The target was a pyrroline-5-carboxylate reductase catalytic N-terminal domain-containing protein from Actinomycetes.

Target sequence: MAGRIAVIGAGKVGRAVGSALREGGYRVVYGSRRVGEGRLAVGEAVGVGDVVVVATPPQVARELAREHGEAFAGKLVLDATNDVLGTPANASAAFAEFAPGTRYARVFNTVGTEVLVDPIFDGEAADMFYSCAEGDRREVEDIVNAVGLRPVYVGEQAYDIVDGVMRLWLTLAMRQGHGRNMAFRMVTR

Starting nanobody, numbered sequentially along the chain: QVQLVESGGGPVEAGGSLRLSCAASGRIFSRNYIAWFRQAPGKEREFLSVLIWRTGSTSIADSVKGRFTMSRDPAKITVYLQMNGLKPEDTAVYYCAAAPIYSLRQAERPDSYADWGQGTQVTVSS

Folding the sequences together gives this model.
Amino acid sequence: MAGRIAVIGAGKVGRAVGSALREGGYRVVYGSRRVGEGRLAVGEAVGVGDVVVVATPPQVARELAREHGEAFAGKLVLDATNDVLGTPANASAAFAEFAPGTRYARVFNTVGTEVLVDPIFDGEAADMFYSCAEGDRREVEDIVNAVGLRPVYVGEQAYDIVDGVMRLWLTLAMRQGHGRNMAFRMVTR
Amino acid sequence: QVQLVESGGGPVEAGGSLRLSCAASGRIFSRNYIAWFRQAPGKEREFLSVLIWRTGSTSIADSVKGRFTMSRDPAKITVYLQMNGLKPEDTAVYYCAAAPIYSLRQAERPDSYADWGQGTQVTVSS
């Protein structure tokens, strides 16, 4: 049976990740502070999901960790927050402080939403860089595989390194003018 | 951890058509590529086609392009191989396979696949 994933945040990133996961075969529910139109309250959405994707701004993710910390306990949380100007750009500290039972992963922030929609470049899957505890790798990689991206493990608690890849992407896509239909592929020999 | 079951094989006359099915169960969602291969007696497994599960996008081997097509039914968690204009040379056991794959080059290699069906025999008479 398909696993259930709660996507918190119904902005561009949340919708892109949620749609990709549905197309990949997961059952997806959406959680939002604005209930209605197929969205559950945040606590309810977190409660029904085995995996929770957080696709809000990091400040909002910090507030949700504080408000719903117990609901996150035991869940695999995929932090896809997209604060390009923040330092740190992720919500790991908030989850460590307010939701300490959470299995935290930093993932889905190193490609643009266009690449989440279409992850294949000339027959090659774009890379998705991620960080989590080693014991959670298989679960995170299964989810990345379902989206159609190639998972590239960065290590435990290497969230700043993953965010460095995000910042490089933004620099090349926006400042250097390569456009949003750009992604990285680690090559090895 | 993924089970794949092929069906739809059998005898067919040259010029005829068959549609093979591959029904999937288990943790199929971690398997983003589903492929068809075939193996004639005494030969190595030959790549025929691959489908990317998430998008339904397909790639067909040049040797059968124009005659074979691949499709899916997401509701039944099933992929299909439509085979038209069958020739005696198409006689083989046809296999469905699944894996996490990250390039079309990898998709063409049998050793890239983690899960395999039992196969279904197609026999094309002249």

All structures and binding effects below came from computation, not experiment.

## Variant 1: Ser30→Asn and Pro100→Thr

Ser30 in the binder's CDR1 lay against target Asp142, and Pro100 in CDR3 grazed target Asn145. Predicted binding was improved, and this became the working design.

Asn30 hydrogen-bonded to Asp142, a natural partner for its amide, while Thr100 remained marginal. The pose shifted: binder Phe29 gained a backbone hydrogen bond with target Gly24, and binder Arg27 lost its salt bridge to Asp142. Neither substitution could take sole credit.

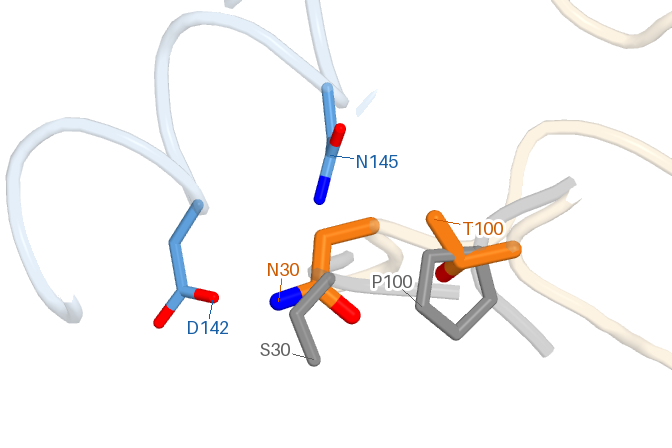
Ser30→Asn and Pro100→Thr beside target Asp142 and Asn145, with old side chains gray, new ones orange and target residues blue. Only one of the repeated predictions is pictured each time, with dashes for its possible hydrogen bonds; the discussion ignores those that don't recur across predictions.

## Variant 2: Tyr102→His and Ser103→Ala

In CDR3, Tyr102 rested on target Ala125, Leu149, Arg150 and Pro151 and hydrogen-bonded to Ala125, Asn145 and Arg185. Ser103 hydrogen-bonded to target Glu124. The pair was predicted to be deleterious and was dropped.

His102 kept the hydrogen bonds but no longer covered Leu149 or Pro151, and Ala103 merely touched Glu124. Either the smaller ring or the missing serine hydroxyl could have been responsible.

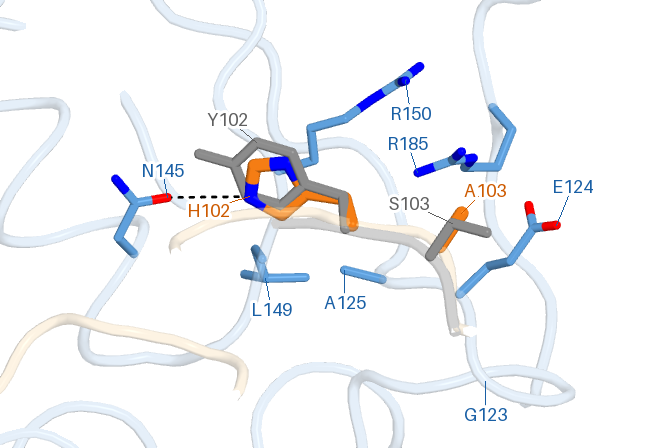
Tyr102→His and Ser103→Ala near target Glu124, Ala125, Asn145, Leu149 and Arg150.

## Variant 3: Ile28→Thr and Gln106→Glu

Ile28 in CDR1 leaned on target Tyr26, whereas Gln106 in CDR3 had no lasting target contact. This variant was superior by the score, and both substitutions entered the working design.

Thr28 touched target Ala2 as well as Tyr26, and binder Asn30 added packing against target Asp142. Glu106 stayed out of contact. A smaller residue at 28 may have seated the loop better, though the added charge could also have contributed.

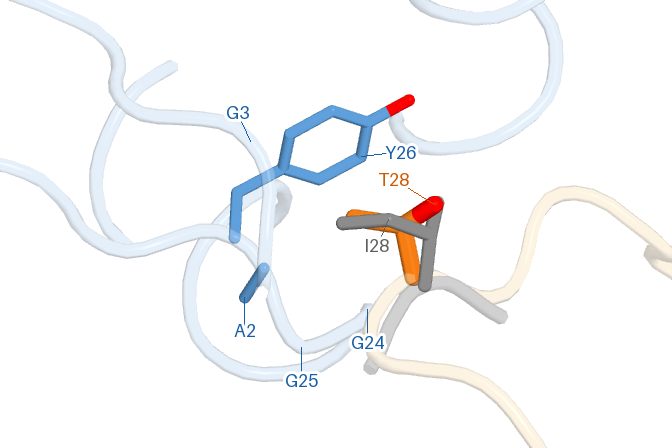
Ile28→Thr near target Ala2, Gly25 and Tyr26.

## Variant 4: Arg54→Ile and Thr100→Asn

Arg54 in CDR2 lay among target Ala20, Val117, Pro119, Val147 and Gly148 and hydrogen-bonded to the backbones of Leu116, Val117 and Val147. Thr100 only brushed target Asn145. Predicted binding was sharply reduced, and the variant was discarded.

No reliable pose emerged. Isoleucine cannot donate side-chain hydrogen bonds, making the loss of arginine the likelier cause, although Asn100 was not tested separately.

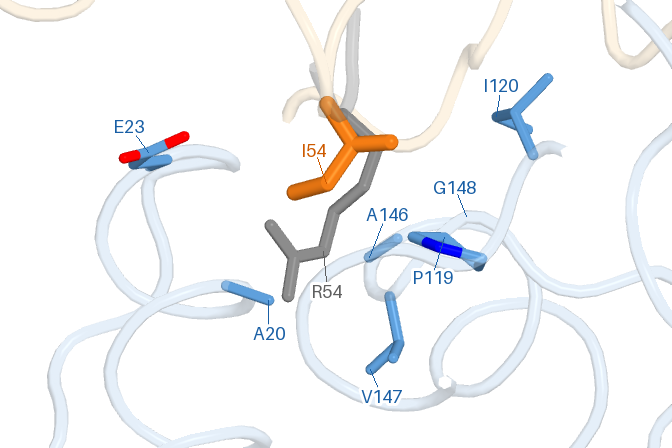
Arg54→Ile near target Ala20, Pro119 and Val147.

## Variant 5: Arg54→Thr

The same CDR2 arginine, with its bonds to the target backbone, was now replaced alone. The substitution was predicted to be severely damaging, so Arg54 stayed.

Thr54 reached only target Val147 and Gly148 and made none of those bonds, while binder Thr55 lost target Ile120. The site apparently needed both arginine's length and its guanidinium group, which can donate to several backbone carbonyls at once.

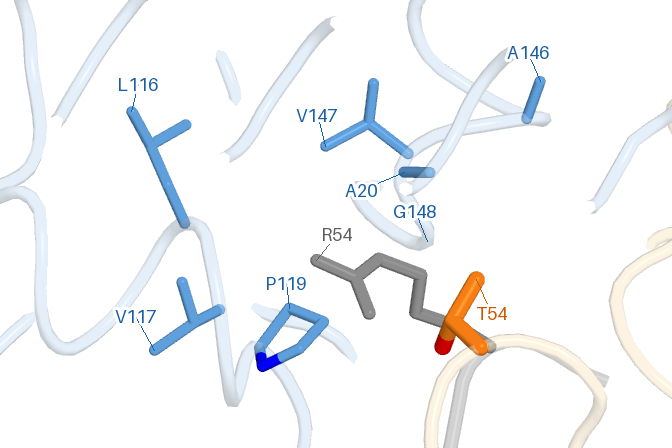
Arg54→Thr near target Leu116, Val117, Val147 and Gly148.

## Variant 6: Arg27→Val and Thr28→Leu

In CDR1, Arg27 skimmed target Gly24, Gly25 and Tyr26, while Thr28 sat against Ala2 and Tyr26. These substitutions were expected to reduce affinity and were not kept.

Val27 remained peripheral, and Leu28 only grazed Gly24. In CDR3, Tyr102 lost target Leu149 and Ser103 lost its bond to target Glu124, suggesting that a poorer CDR1 fit disturbed the wider interface.

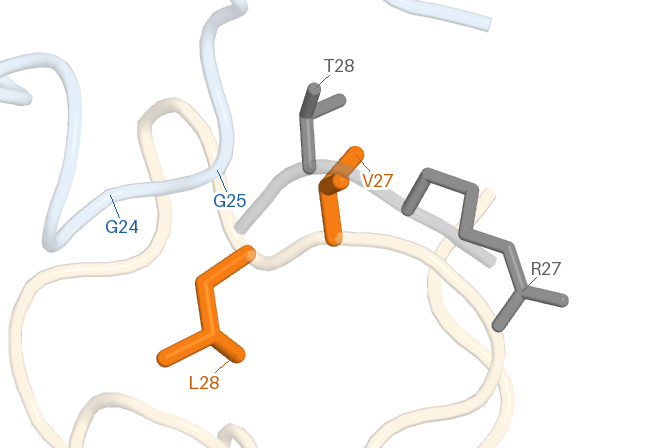
Arg27→Val and Thr28→Leu near target Gly24 and Gly25, with the old binder superimposed on the new pose.

## Variant 7: Tyr33→Leu and Thr100→Trp

Tyr33 in CDR1 hydrogen-bonded to the backbone of target Gly123, and Thr100 in CDR3 made glancing contact with target Asn145. The variant was far inferior by the score and was set aside.

The complex could not be modelled with confidence. Tryptophan may have crowded the interface, or leucine may have removed a ring that supported the loops; the two effects could not be separated.

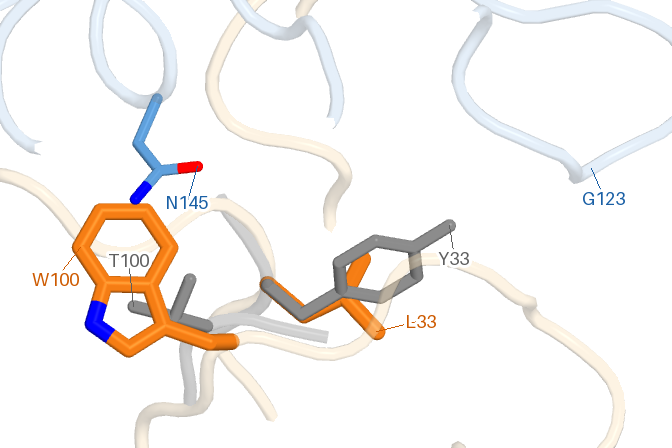
Tyr33→Leu and Thr100→Trp with target Gly123 and Asn145.

## Variant 8: Ser57→Arg

Ser57 in CDR2 had no consistent contact with the target. Predicted binding was essentially unchanged, and the working design kept serine.

Arg57 found no partner either, so this position probably lay outside the interface.

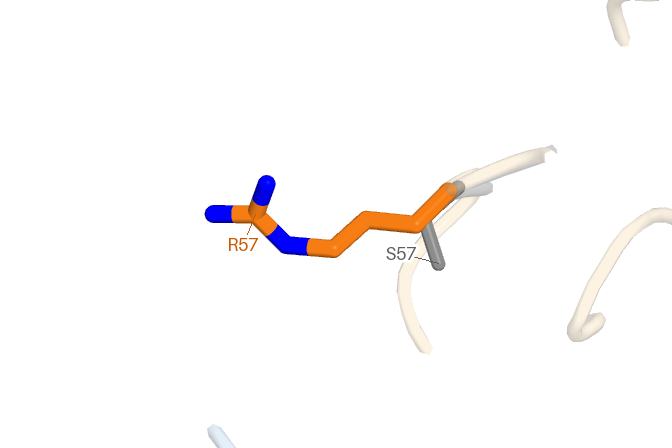
Ser57→Arg, with no target residue near enough to draw.

## Variant 9: Thr28→Leu

Thr28, the CDR1 residue against target Ala2 and Tyr26, was this time replaced without altering Arg27. The result was inferior by the score, and threonine remained.

Leu28 again gave up those contacts and only skimmed target Gly24, and binder Tyr102 again lost target Leu149. Leucine alone thus reproduced much of variant 6, perhaps because it was too bulky for this spot.

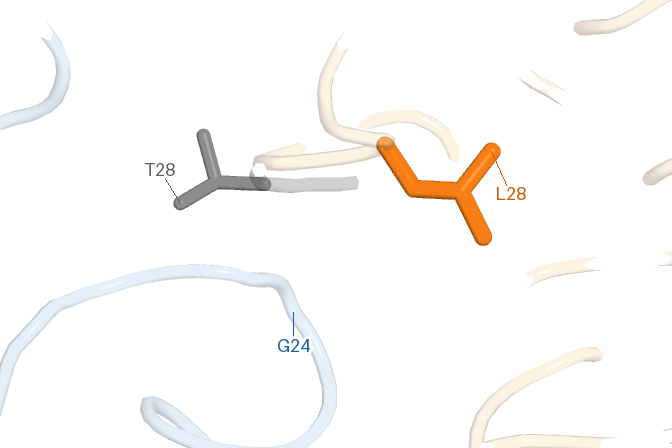
Thr28→Leu near target Gly24, with the old binder overlaid on the new pose.

## Variant 10: Asn30→Ser

Asn30 in CDR1 touched and hydrogen-bonded to target Asp142. Restoring the original serine reduced predicted binding, so asparagine was retained.

Ser30 touched target Asp142 and Asn145 without that bond. Binder Thr28 also lost its packing, and Phe29 lost its backbone bond with target Gly24. The longer amide side chain seemed to hold the whole loop in place, supporting a role for Asn30 in variant 1.

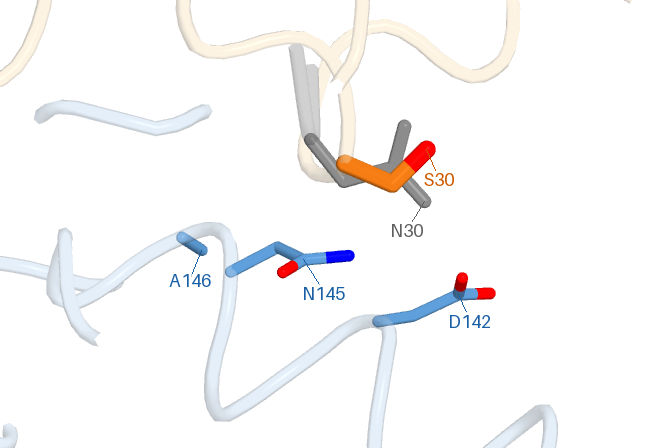
Asn30→Ser near target Asp142, Asn145 and Ala146.

## Variant 11: Tyr33→Phe

This substitution removed the hydroxyl from CDR1 Tyr33, which hydrogen-bonded to the backbone of target Gly123. It was predicted to be beneficial and joined the working design.

Phe33 made only faint contact with Gly123, and binder Thr28 lost target Ala2. The contacts did not explain the gain, but the hydroxyl was evidently dispensable in the model.

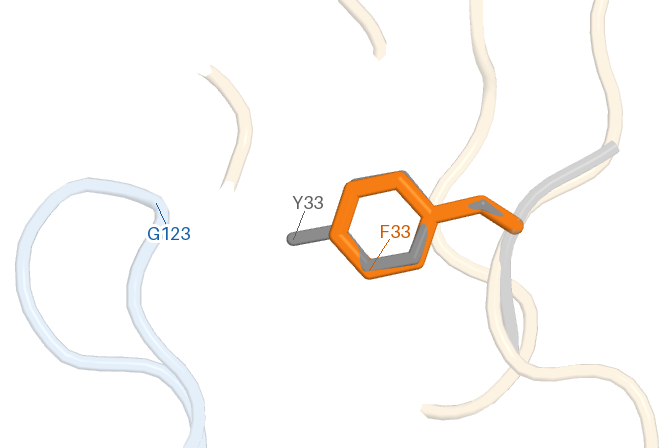
Tyr33→Phe beside target Gly123.

## Variant 12: Asn32→Tyr

Asn32 in CDR1 lightly touched target Asn145 and Leu149. Tyrosine was expected to reduce affinity greatly and was rejected.

No dependable pose was found. A large ring may have had no room here, since binder Tyr102 already lay against the same target residues.

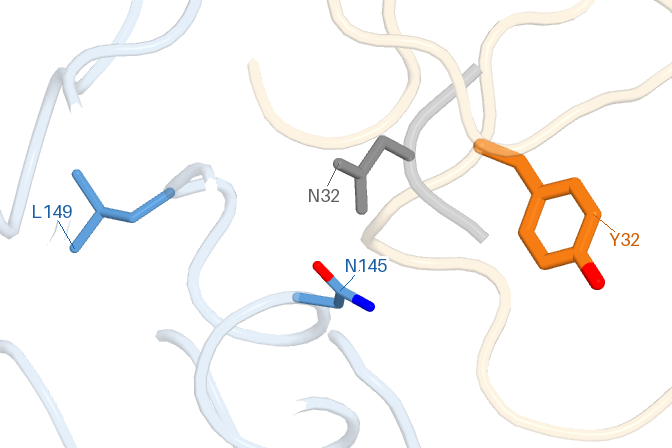
Asn32→Tyr near target Asn145 and Leu149.

## Variant 13: Tyr102→Asn

Tyr102 in CDR3 covered target Ala125, Asn145, Leu149, Arg150 and Pro151, with hydrogen bonds to Ala125, Asn145 and Arg185. The substitution was predicted to be highly deleterious, and tyrosine stayed.

The model gave no trustworthy complex. Together with the milder loss in the histidine variant, this suggested that the patch needed a broad aromatic surface, for which a small polar group could not compensate.

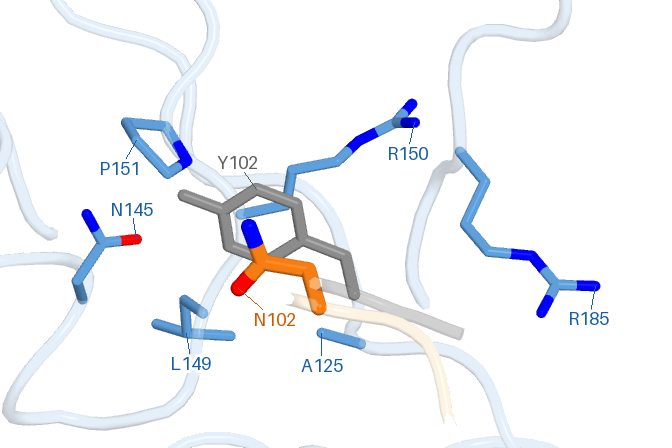
Tyr102→Asn near target Ala125, Asn145, Leu149, Arg150 and Pro151.

## Variant 14: Thr28→Asn

By this point, Thr28 in CDR1 rested only on target Tyr26. Asparagine was predicted to be advantageous, giving a new working design.

Asn28 kept Tyr26 and hydrogen-bonded to the backbone of target Ala2. Binder Phe29 and framework Ile77 settled against target Gly24, and Asn30 against target Ala146, although Trp53 lost a bond to target Glu23 and Tyr102 some packing on target Asn145. Since the similarly shaped leucine had fared poorly, the amide's hydrogen bonding probably made the difference.

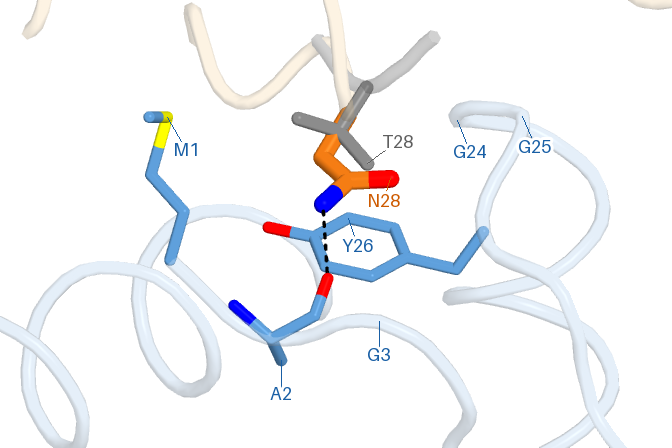
Thr28→Asn near target Ala2, Gly24 and Tyr26.

## Variant 15: Phe29→Arg and Thr55→Ile

Phe29 in CDR1 lay on target Gly24 and shared a backbone hydrogen bond with it, while Thr55 in CDR2 touched target Ile120. Predicted binding was greatly reduced, and neither substitution was carried forward.

Arg29 lay on target Gly25 and Tyr26 instead, without the backbone bond, and Ile55 only skirted target Val117 through Ile120. Binder Asn28, Asn30 and Ile77 lost packing too. A displaced CDR1 was a plausible cause, but Ile55 may have shared the blame.

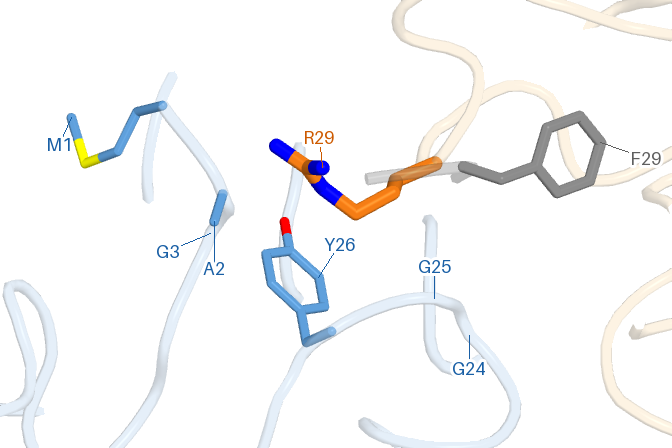
Phe29→Arg near target Gly24, Gly25 and Tyr26.

## Variant 16: Asn30→Tyr

Asn30 in CDR1 hydrogen-bonded to target Asp142 and lay against Ala146. Tyrosine scored as markedly inferior, leaving the working design as it was.

Tyr30 touched target Gly24 and Ala146 but made no bond to Asp142, and binder Phe29 lost its backbone bond with Gly24. Serine had forfeited the same bonds, so the position appeared to need a donor of asparagine's size.

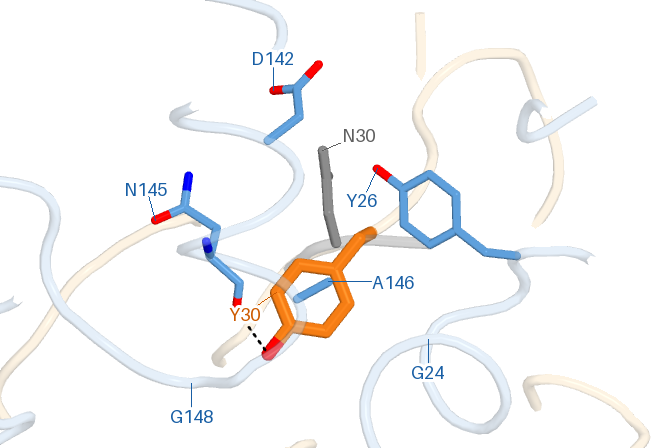
Asn30→Tyr near target Gly24, Asp142 and Ala146.

## Variant 17: Phe29→Tyr

Here a hydroxyl was added to Phe29, the CDR1 residue packed and backbone-bonded against target Gly24. This was predicted to be very damaging and was not adopted.

Tyr29 moved onto target Ala2, Gly25 and Tyr26, and binder Asn30 lost its bond to target Asp142. A new salt bridge from binder Arg54 to target Glu23 did not compensate. Like arginine, tyrosine was longer and more polar than phenylalanine, which may have pulled the loop out of register.

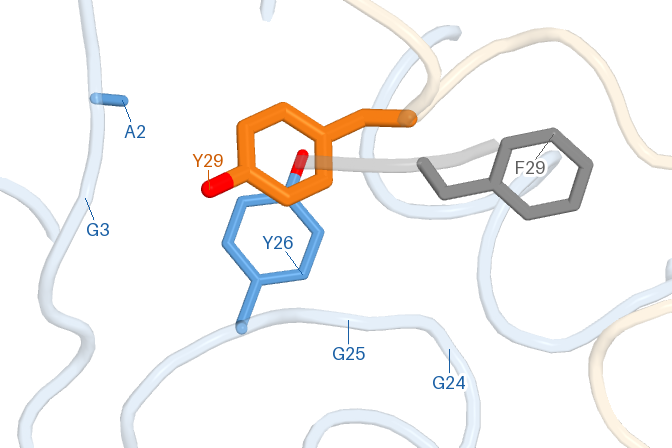
Phe29→Tyr near target Ala2, Gly24, Gly25 and Tyr26.

## What the predictions favored

Variant 14 was the best overall, with a confidently modelled interface and much better predicted binding than the start. It carried Ile28→Asn, Ser30→Asn, Tyr33→Phe, Pro100→Thr and Gln106→Glu.

Final sequence: QVQLVESGGGPVEAGGSLRLSCAASGRNFNRNFIAWFRQAPGKEREFLSVLIWRTGSTSIADSVKGRFTMSRDPAKITVYLQMNGLKPEDTAVYYCAAATIYSLREAERPDSYADWGQGTQVTVSS

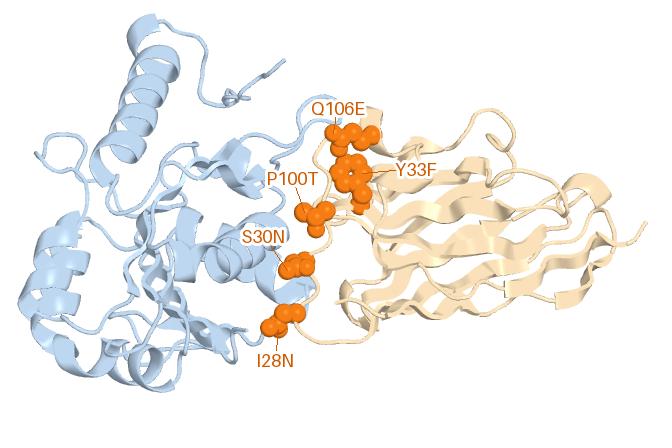
The final complex, with the target pale blue, the binder pale orange and side chains that differ from the start as orange spheres.

The predictions favored arginine at binder position 54, reaching the backbones of target Leu116, Val117 and Val147, and tyrosine at 102, covering target Ala125 and Leu149 through Pro151. In CDR1 they favored asparagine at 28 for the backbone of target Ala2, phenylalanine at 29 against target Gly24, and asparagine at 30 for target Asp142. Phenylalanine was preferred to tyrosine at 33, while 57 tolerated arginine. Binder Ser103 and Arg105 paired with target Glu124, and framework Arg72 with target Glu23, though none was tested alone.

The models argued against shortening the side chains at binder positions 54 and 102, placing leucine at 28, lengthening Phe29, or putting a large ring at 30 or 32. Overall, this target favored well-placed hydrogen bonds, many to its backbone, over added bulk.